Scientist: The target is the periplasmic heavy metal sensor from a Bacteroidales bacterium.

Target sequence: MRRSLLLIGFILGFLPLSWGYSYYSMQQKLSPEEFKQQQQEFMTKEASLTKKEASEFFPLFFELQDKKASLNRKTRLLFKRGEDVALSEKEYKTLLDELQDIRMQQAEVEKEYYKKFAKILSYEKIYRIQQAETKFHRQLLRGMHKHRRGRGRN

Starting minibinder: SESIVDALLKEFAEKFGVDKSTFKEIKKVMKKYATPDNPEELYQIVVYMLQNGVDLETILELLE

Predicted starting complex, target first:
Amino acid sequence: MRRSLLLIGFILGFLPLSWGYSYYSMQQKLSPEEFKQQQQEFMTKEASLTKKEASEFFPLFFELQDKKASLNRKTRLLFKRGEDVALSEKEYKTLLDELQDIRMQQAEVEKEYYKKFAKILSYEKIYRIQQAETKFHRQLLRGMHKHRRGRGRN
Amino acid sequence: SESIVDALLKEFAEKFGVDKSTFKEIKKVMKKYATPDNPEELYQIVVYMLQNGVDLETILELLE
């Protein structure tokens, strides 16, 4: 045994534990549950959510994301159907009408959950949550970009 | 490598019911941004974002 875990634990004691966890998770390919945990931690910090606010908000937030994902998949399947087979004029009309209905449902779902969020969070925190979500996704993708030379040359 | 990328793309297309145009765009993204070291990581991130309500157009914009 070259080194003890006590030395490693001592070094980590000078660094934020969340920083060490984030680095470790990036190296080991996260599961969906670990991505969700990282997203919750990031967004809670960015929007200054209390523990109570976070515990009430994130179940609703992930419900919304599941509904958005389902509607996005329906859209993709409609486009696939329109490309895979020759359709009649009536079938094209049905497909196009369904696409418009999905666009309306997307807006309605987002408005419904916005009203639910407003029962839990201030409007400023709702705004900051939206910015935090975008920032989190960008950081996930930029973490992957660390292996790419030539971008952001210095 | 390219064979790993192709295997991931095939699994992706089966799971998400992706049309030919969308599949072509995802393949372009995987080939442009995946190195030998990160094709599974890129796949897992894109899958996570799609499953959590981020549309493909937004993912492509964030990668530019």

Colleague: All structures and binding changes here are computed predictions, unconfirmed by measurement.

Scientist: What do the binder substitutions M49F and G53K do?

Colleague: The pair scores far below the starting sequence, with no reliable pose. In helix 3, Met49 packs against target His137 and Leu141, while loop residue Gly53 hydrogen-bonds through its backbone to target Asn72. Bulkier replacements may crowd either spot.

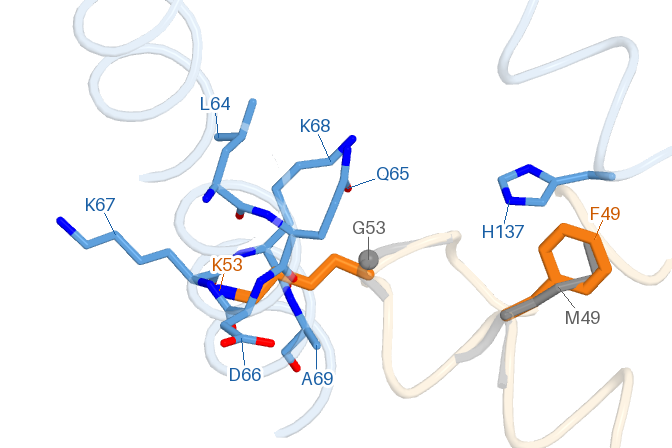
G53K and M49F overlaid on the parent pose near target Ala69 and His137, with old side chains gray, new ones orange and target residues blue. Here and below, any dashes link polar atoms that lie close in one sampled model; the description keeps to bonds found in a majority of the models.

Scientist: And D19N, L42I and Q51P?

Colleague: Predicted affinity is much lower, and the placement is uncertain. Asp19 originally rests against target Phe79 and Lys80, and Leu42 against target Met144. Proline at the lightly engaged position 51 could also distort helix 3.

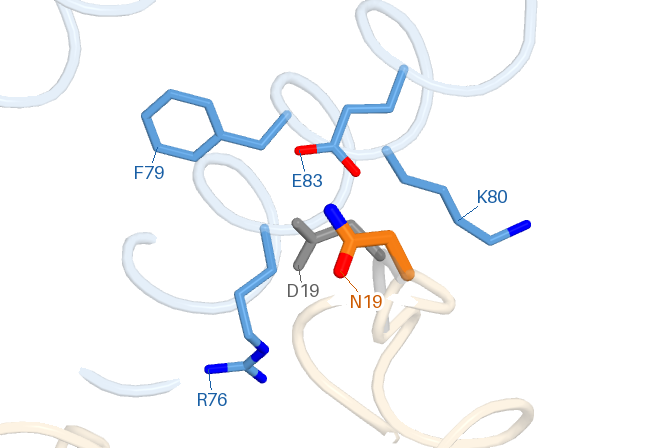
D19N overlaid on the parent pose near target Phe79 and Lys80.

Scientist: What about Y33D, L50A and L62F?

Colleague: The calculation strongly disfavors them and finds no convincing pose. Tyr33 and Leu50 only graze the target, but Leu62 in helix 4 meets target His137, Arg138 and Leu141, where a rigid ring might fit poorly.

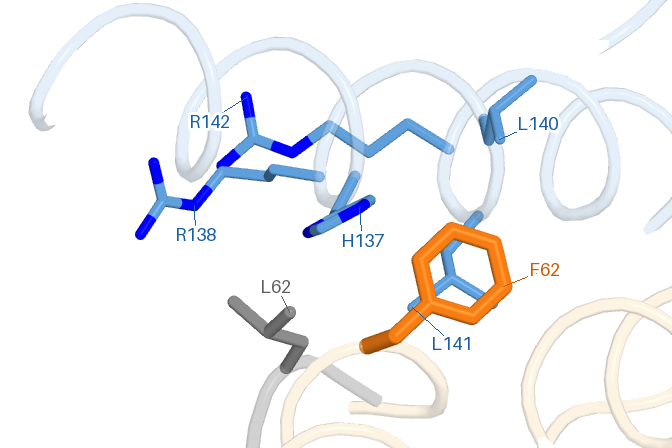
L62F overlaid on the parent pose near target His137, Arg138 and Leu141.

Scientist: How do E40Q, E41I and E64L fare?

Colleague: They score below the parent sequence. Ile41 gains packing on target Leu30, and the other two make only glancing contacts. The binder shifts, however, costing Tyr48 its hydrogen bond to target Gln39 and Ile45 its packing on target Leu141, which may outweigh the gains.

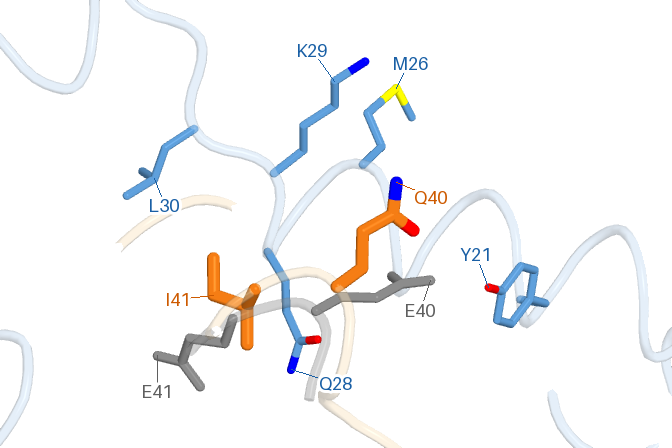
E41I and E40Q near target Tyr21, Met26 and Leu30.

Scientist: Suppose we take Y48Q with V54H?

Colleague: That is predicted to diminish binding sharply, leaving no dependable pose. Tyr48 lies against target Phe35 and Lys36, and Val54 against target His137. Polar replacements plausibly cover those surfaces less well.

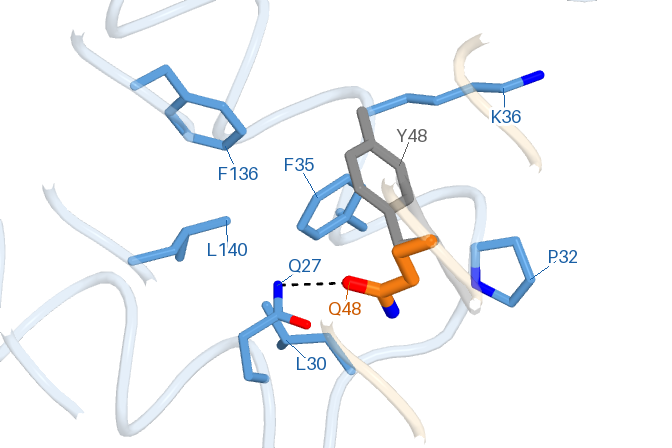
Y48Q near target Pro32, Phe35 and Lys36.

Scientist: And Y33P, E40N and D55E?

Colleague: These score far below the parent sequence, without a trustworthy pose. None of the original residues engages the target much, so contacts don't explain it. Proline might disrupt helix 2.

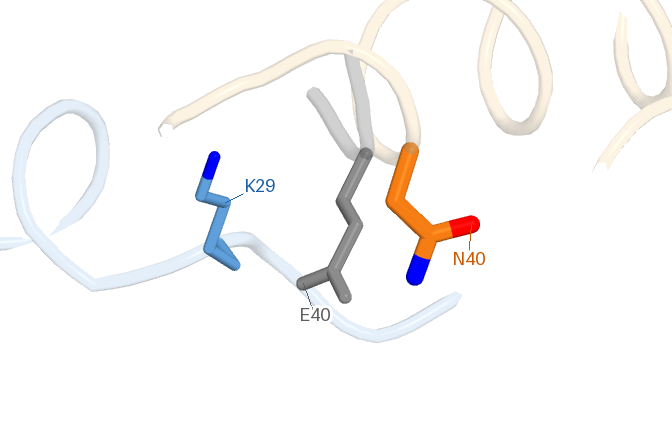
E40N overlaid on the parent pose near target Lys29.

Scientist: What happens with D19A, L42F, Y48F and L63E?

Colleague: Predicted affinity is lower, and the pose is unresolved. Phe48 lacks the hydroxyl for bonding to target Gln39, and Glu63 puts charge where leucine meets target Leu141. The contacts of Asp19 and Leu42 are also at stake, so the cause is unclear.

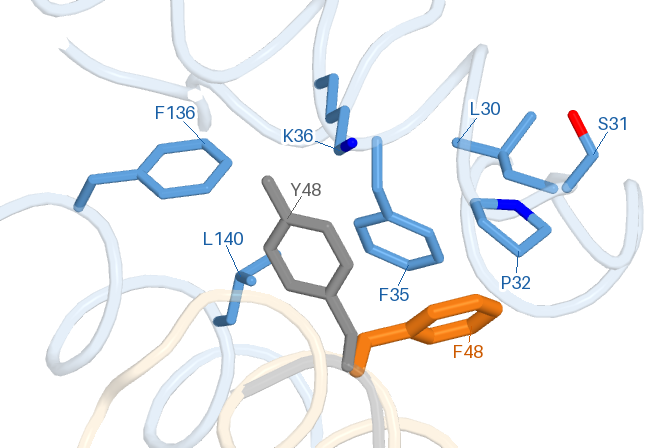
Y48F near target Phe35 and Lys36.

Scientist: How about L42I, M49G, V54F and D55Q?

Colleague: They are heavily disfavored by the calculation, again with uncertain placement. Gly49 removes the side chain covering target His137 and Leu141 and may loosen the helix, while Phe54 adds bulk beside that histidine.

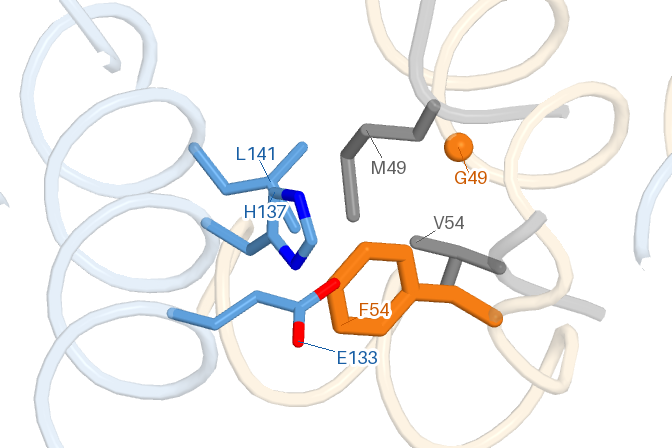
V54F and M49G overlaid on the parent pose near target His137 and Leu141.

Scientist: What comes of N38K, E41Q and Y48L?

Colleague: They score above the starting design and become the parent sequence. Leu48 trades tyrosine's contacts with target Lys36 and Gln39 for a nonpolar patch of target Leu30, Pro32 and Phe35, which seems to suit it. Gln41 bonds to the target's Gln27 backbone and packs on its Met144, a contact position 38 gives up. As the pose shifts, binder Met49 and Asn52 also reach Phe35.

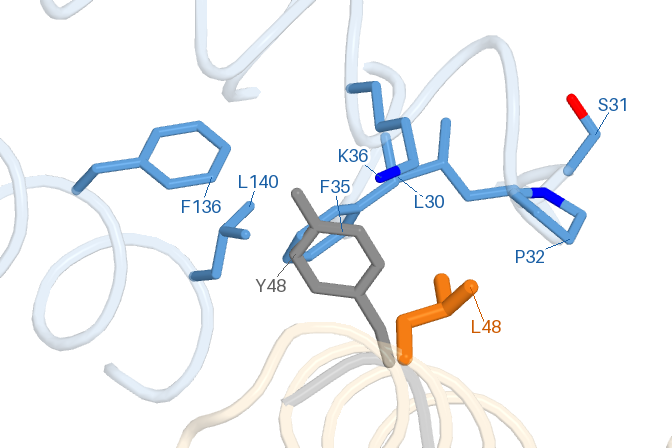
Y48L near target Leu30, Pro32 and Phe35.

Scientist: From there, what do K24F, E25D, L42V and G53L do?

Colleague: Predicted affinity falls steeply, and no clear pose emerges. Positions 24 and 25 have no stable target contact. Valine may reach target Met144 less well than Leu42, and replacing Gly53 could strain the loop beside target Asn72.

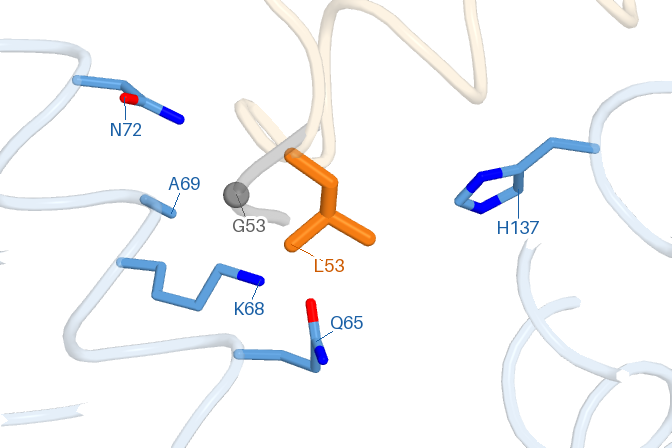
G53L near target Ala69 and Asn72.

Scientist: And the reversions Q41E and L48Y?

Colleague: They are predicted to diminish binding. Tyr48 regains its bond to target Gln39 but leaves target Leu30 and Pro32, while Glu41 loses the bond to target Gln27. Lys38 remains, so it apparently cannot supply the earlier gain alone.

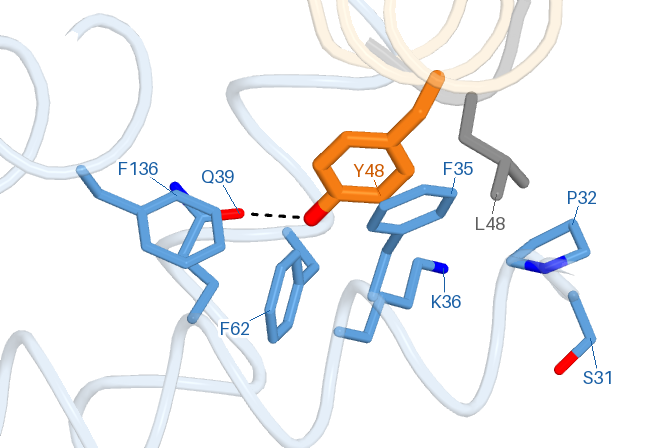
L48Y near target Phe35, Lys36 and Gln39.

Scientist: What about K32Q, Q41E and L48I?

Colleague: The trio scores below the parent sequence. Gln32 only brushes target Arg148 and Arg153, and Glu41 again lacks the backbone bond. Ile48 keeps target Leu30 and Phe35 but misses target Pro32, hinting that shape matters alongside hydrophobicity.

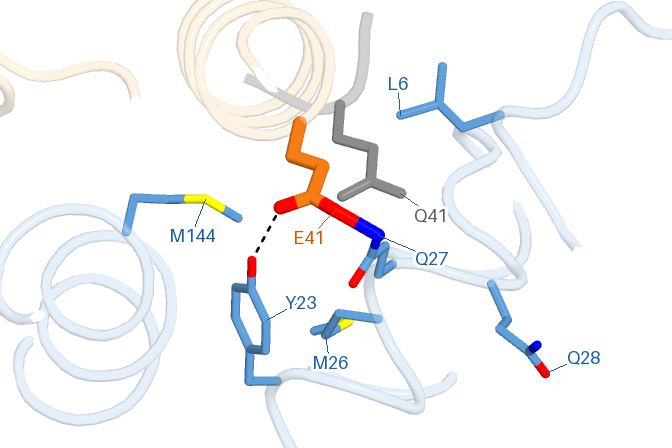
Q41E near target Gln27 and Met144.

Scientist: How does a round of K24S, K32S, Y33W and L62Q go?

Colleague: The calculation disfavors it. Both serines stay off the target, and Trp33 adds target Met144 to its His145 contact. But polar Gln62 loses target His137, and binder Asn52 loses its bonds to target Lys36 and Gln65, possibly the greater cost.

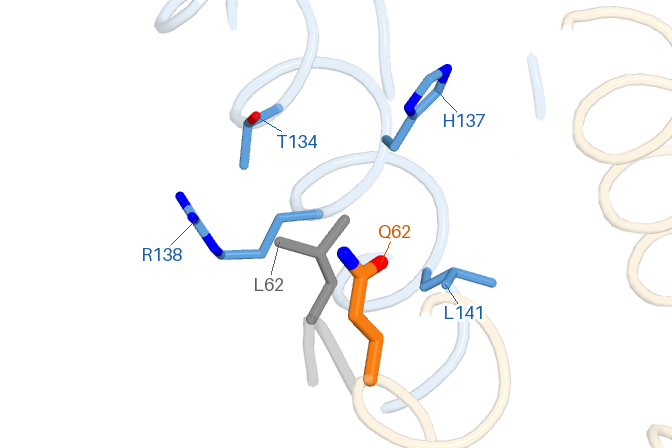
L62Q near target His137, Arg138 and Leu141.

Scientist: And E25K, A34M and Q41M?

Colleague: Predicted affinity is essentially unchanged, so the parent sequence stays. None of the new residues holds a target contact. Position 41's bond to target Gln27 thus looks dispensable, though the shifted pose may compensate with a bond from binder Phe16's backbone to target Arg76.

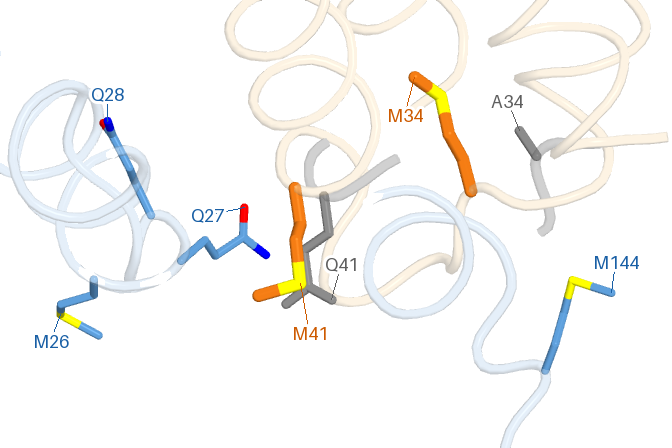
Q41M and A34M near target Gln27 and Met144.

Scientist: What do K32D, T35P, Q44N and L62M bring?

Colleague: They are predicted to boost binding and are carried forward. Unlike lysine, Asp32 in helix 2 forms a salt bridge with target Arg148. Pro35 moves from target His145 to Met144 and His147, Asn44 keeps the bond to the target's Leu30 backbone with less packing, and Met62 preserves leucine's contacts. Charge pairing may help, but it isn't isolated.

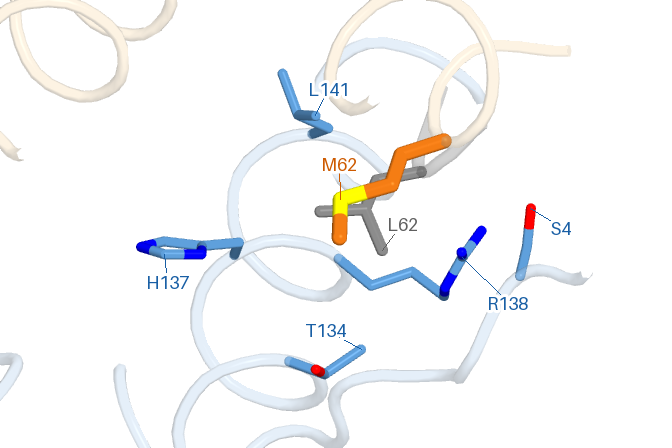
L62M near target His137, Arg138 and Leu141.

Scientist: What about P39W with L50I?

Colleague: The calculation favors the pair, giving a new parent sequence. Trp39 makes no stable target contact, and Ile50 skims target Ala69 and Arg76 just as leucine does. The effect may be indirect, since binder Tyr33 now packs on target Leu141 and bonds to its backbone.

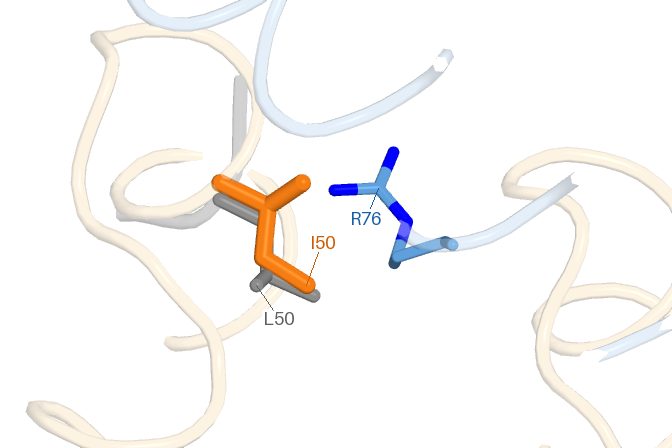
L50I near target Arg76.

Scientist: And E11K, F23A and L60I?

Colleague: Predicted affinity is higher, and all three are kept. None engages the target before or after, and binder Gln41 even loses packing on target Gln27, so the contacts offer no explanation.

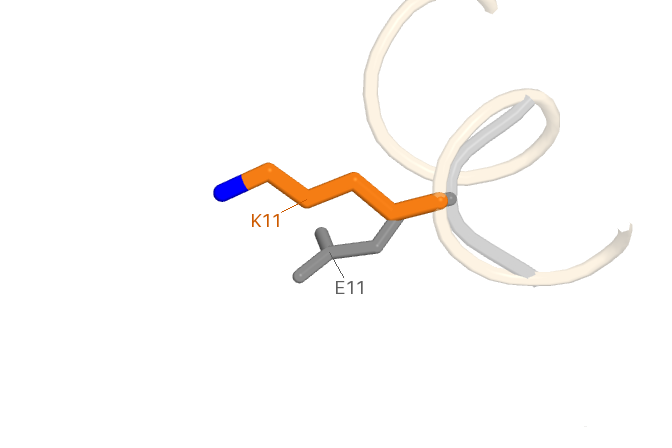
E11K, with no target residue close enough to draw.

Scientist: What happens with F12Q, K27F and D37S?

Colleague: They score far below the parent sequence. These positions also lie off the interface, yet the binder shifts, losing Phe16's backbone bond to target Arg76. Replacing Phe12 in helix 1 might weaken the binder's core.

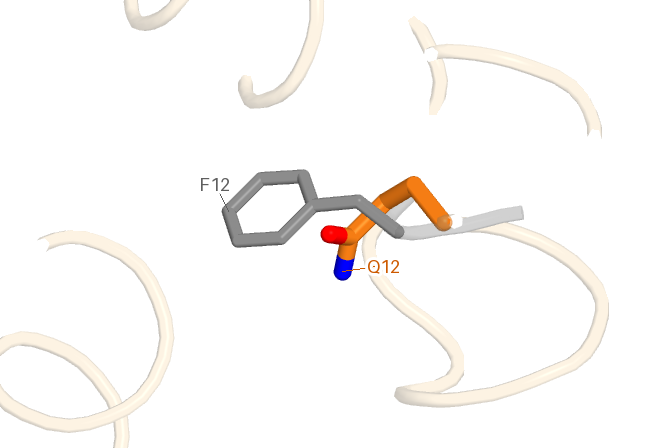
F12Q, with the old binder overlaid on the new pose and no target residue close enough to draw.

Scientist: Which design comes out best overall?

Colleague: The one from the E11K, F23A and L60I round. It scores far above the start, with a confidently predicted interface.

Final sequence: SESIVDALLKKFAEKFGVDKSTAKEIKKVMKDYAPPDKWEQLYNIVVLMIQNGVDLETIIEMLE

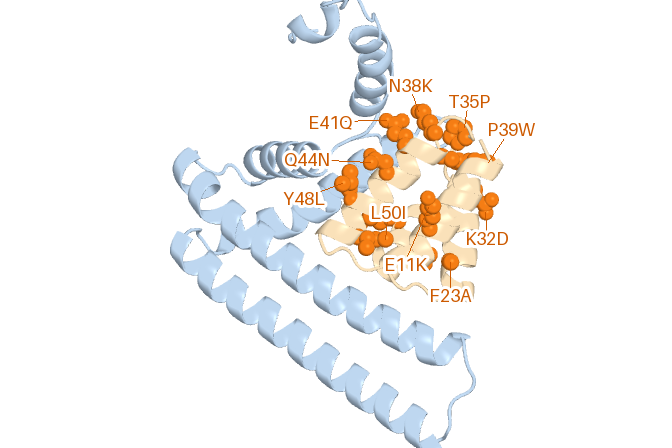
The final complex, with the target pale blue, the binder pale orange and side chains differing from the start as orange spheres.

Scientist: So what does this target want from a binder?

Colleague: The predictions favor nonpolar side chains on two patches. Binder Leu48 covers target Leu30, Pro32 and Phe35. Binder Leu42, Ile45, Met49, Met62 and Leu63 cover the target helix bearing His137, Leu140, Leu141 and Met144, joined by Tyr33.

Around these, they favor hydrogen bonds: binder Asn44 to the target's Leu30 backbone, Asn52 to target Lys36 and Gln65, and Gly53 to target Asn72. Asp32 accompanies a gain, though it ends up bonding through its backbone to target Lys146 rather than pairing with Arg148.

Disfavored designs include those that replace Gly53 or Met49, put polar residues at 48, 62 or 63, restore Tyr48, or disturb the likely core at Phe12. Since every round combines substitutions, these individual preferences remain inferences.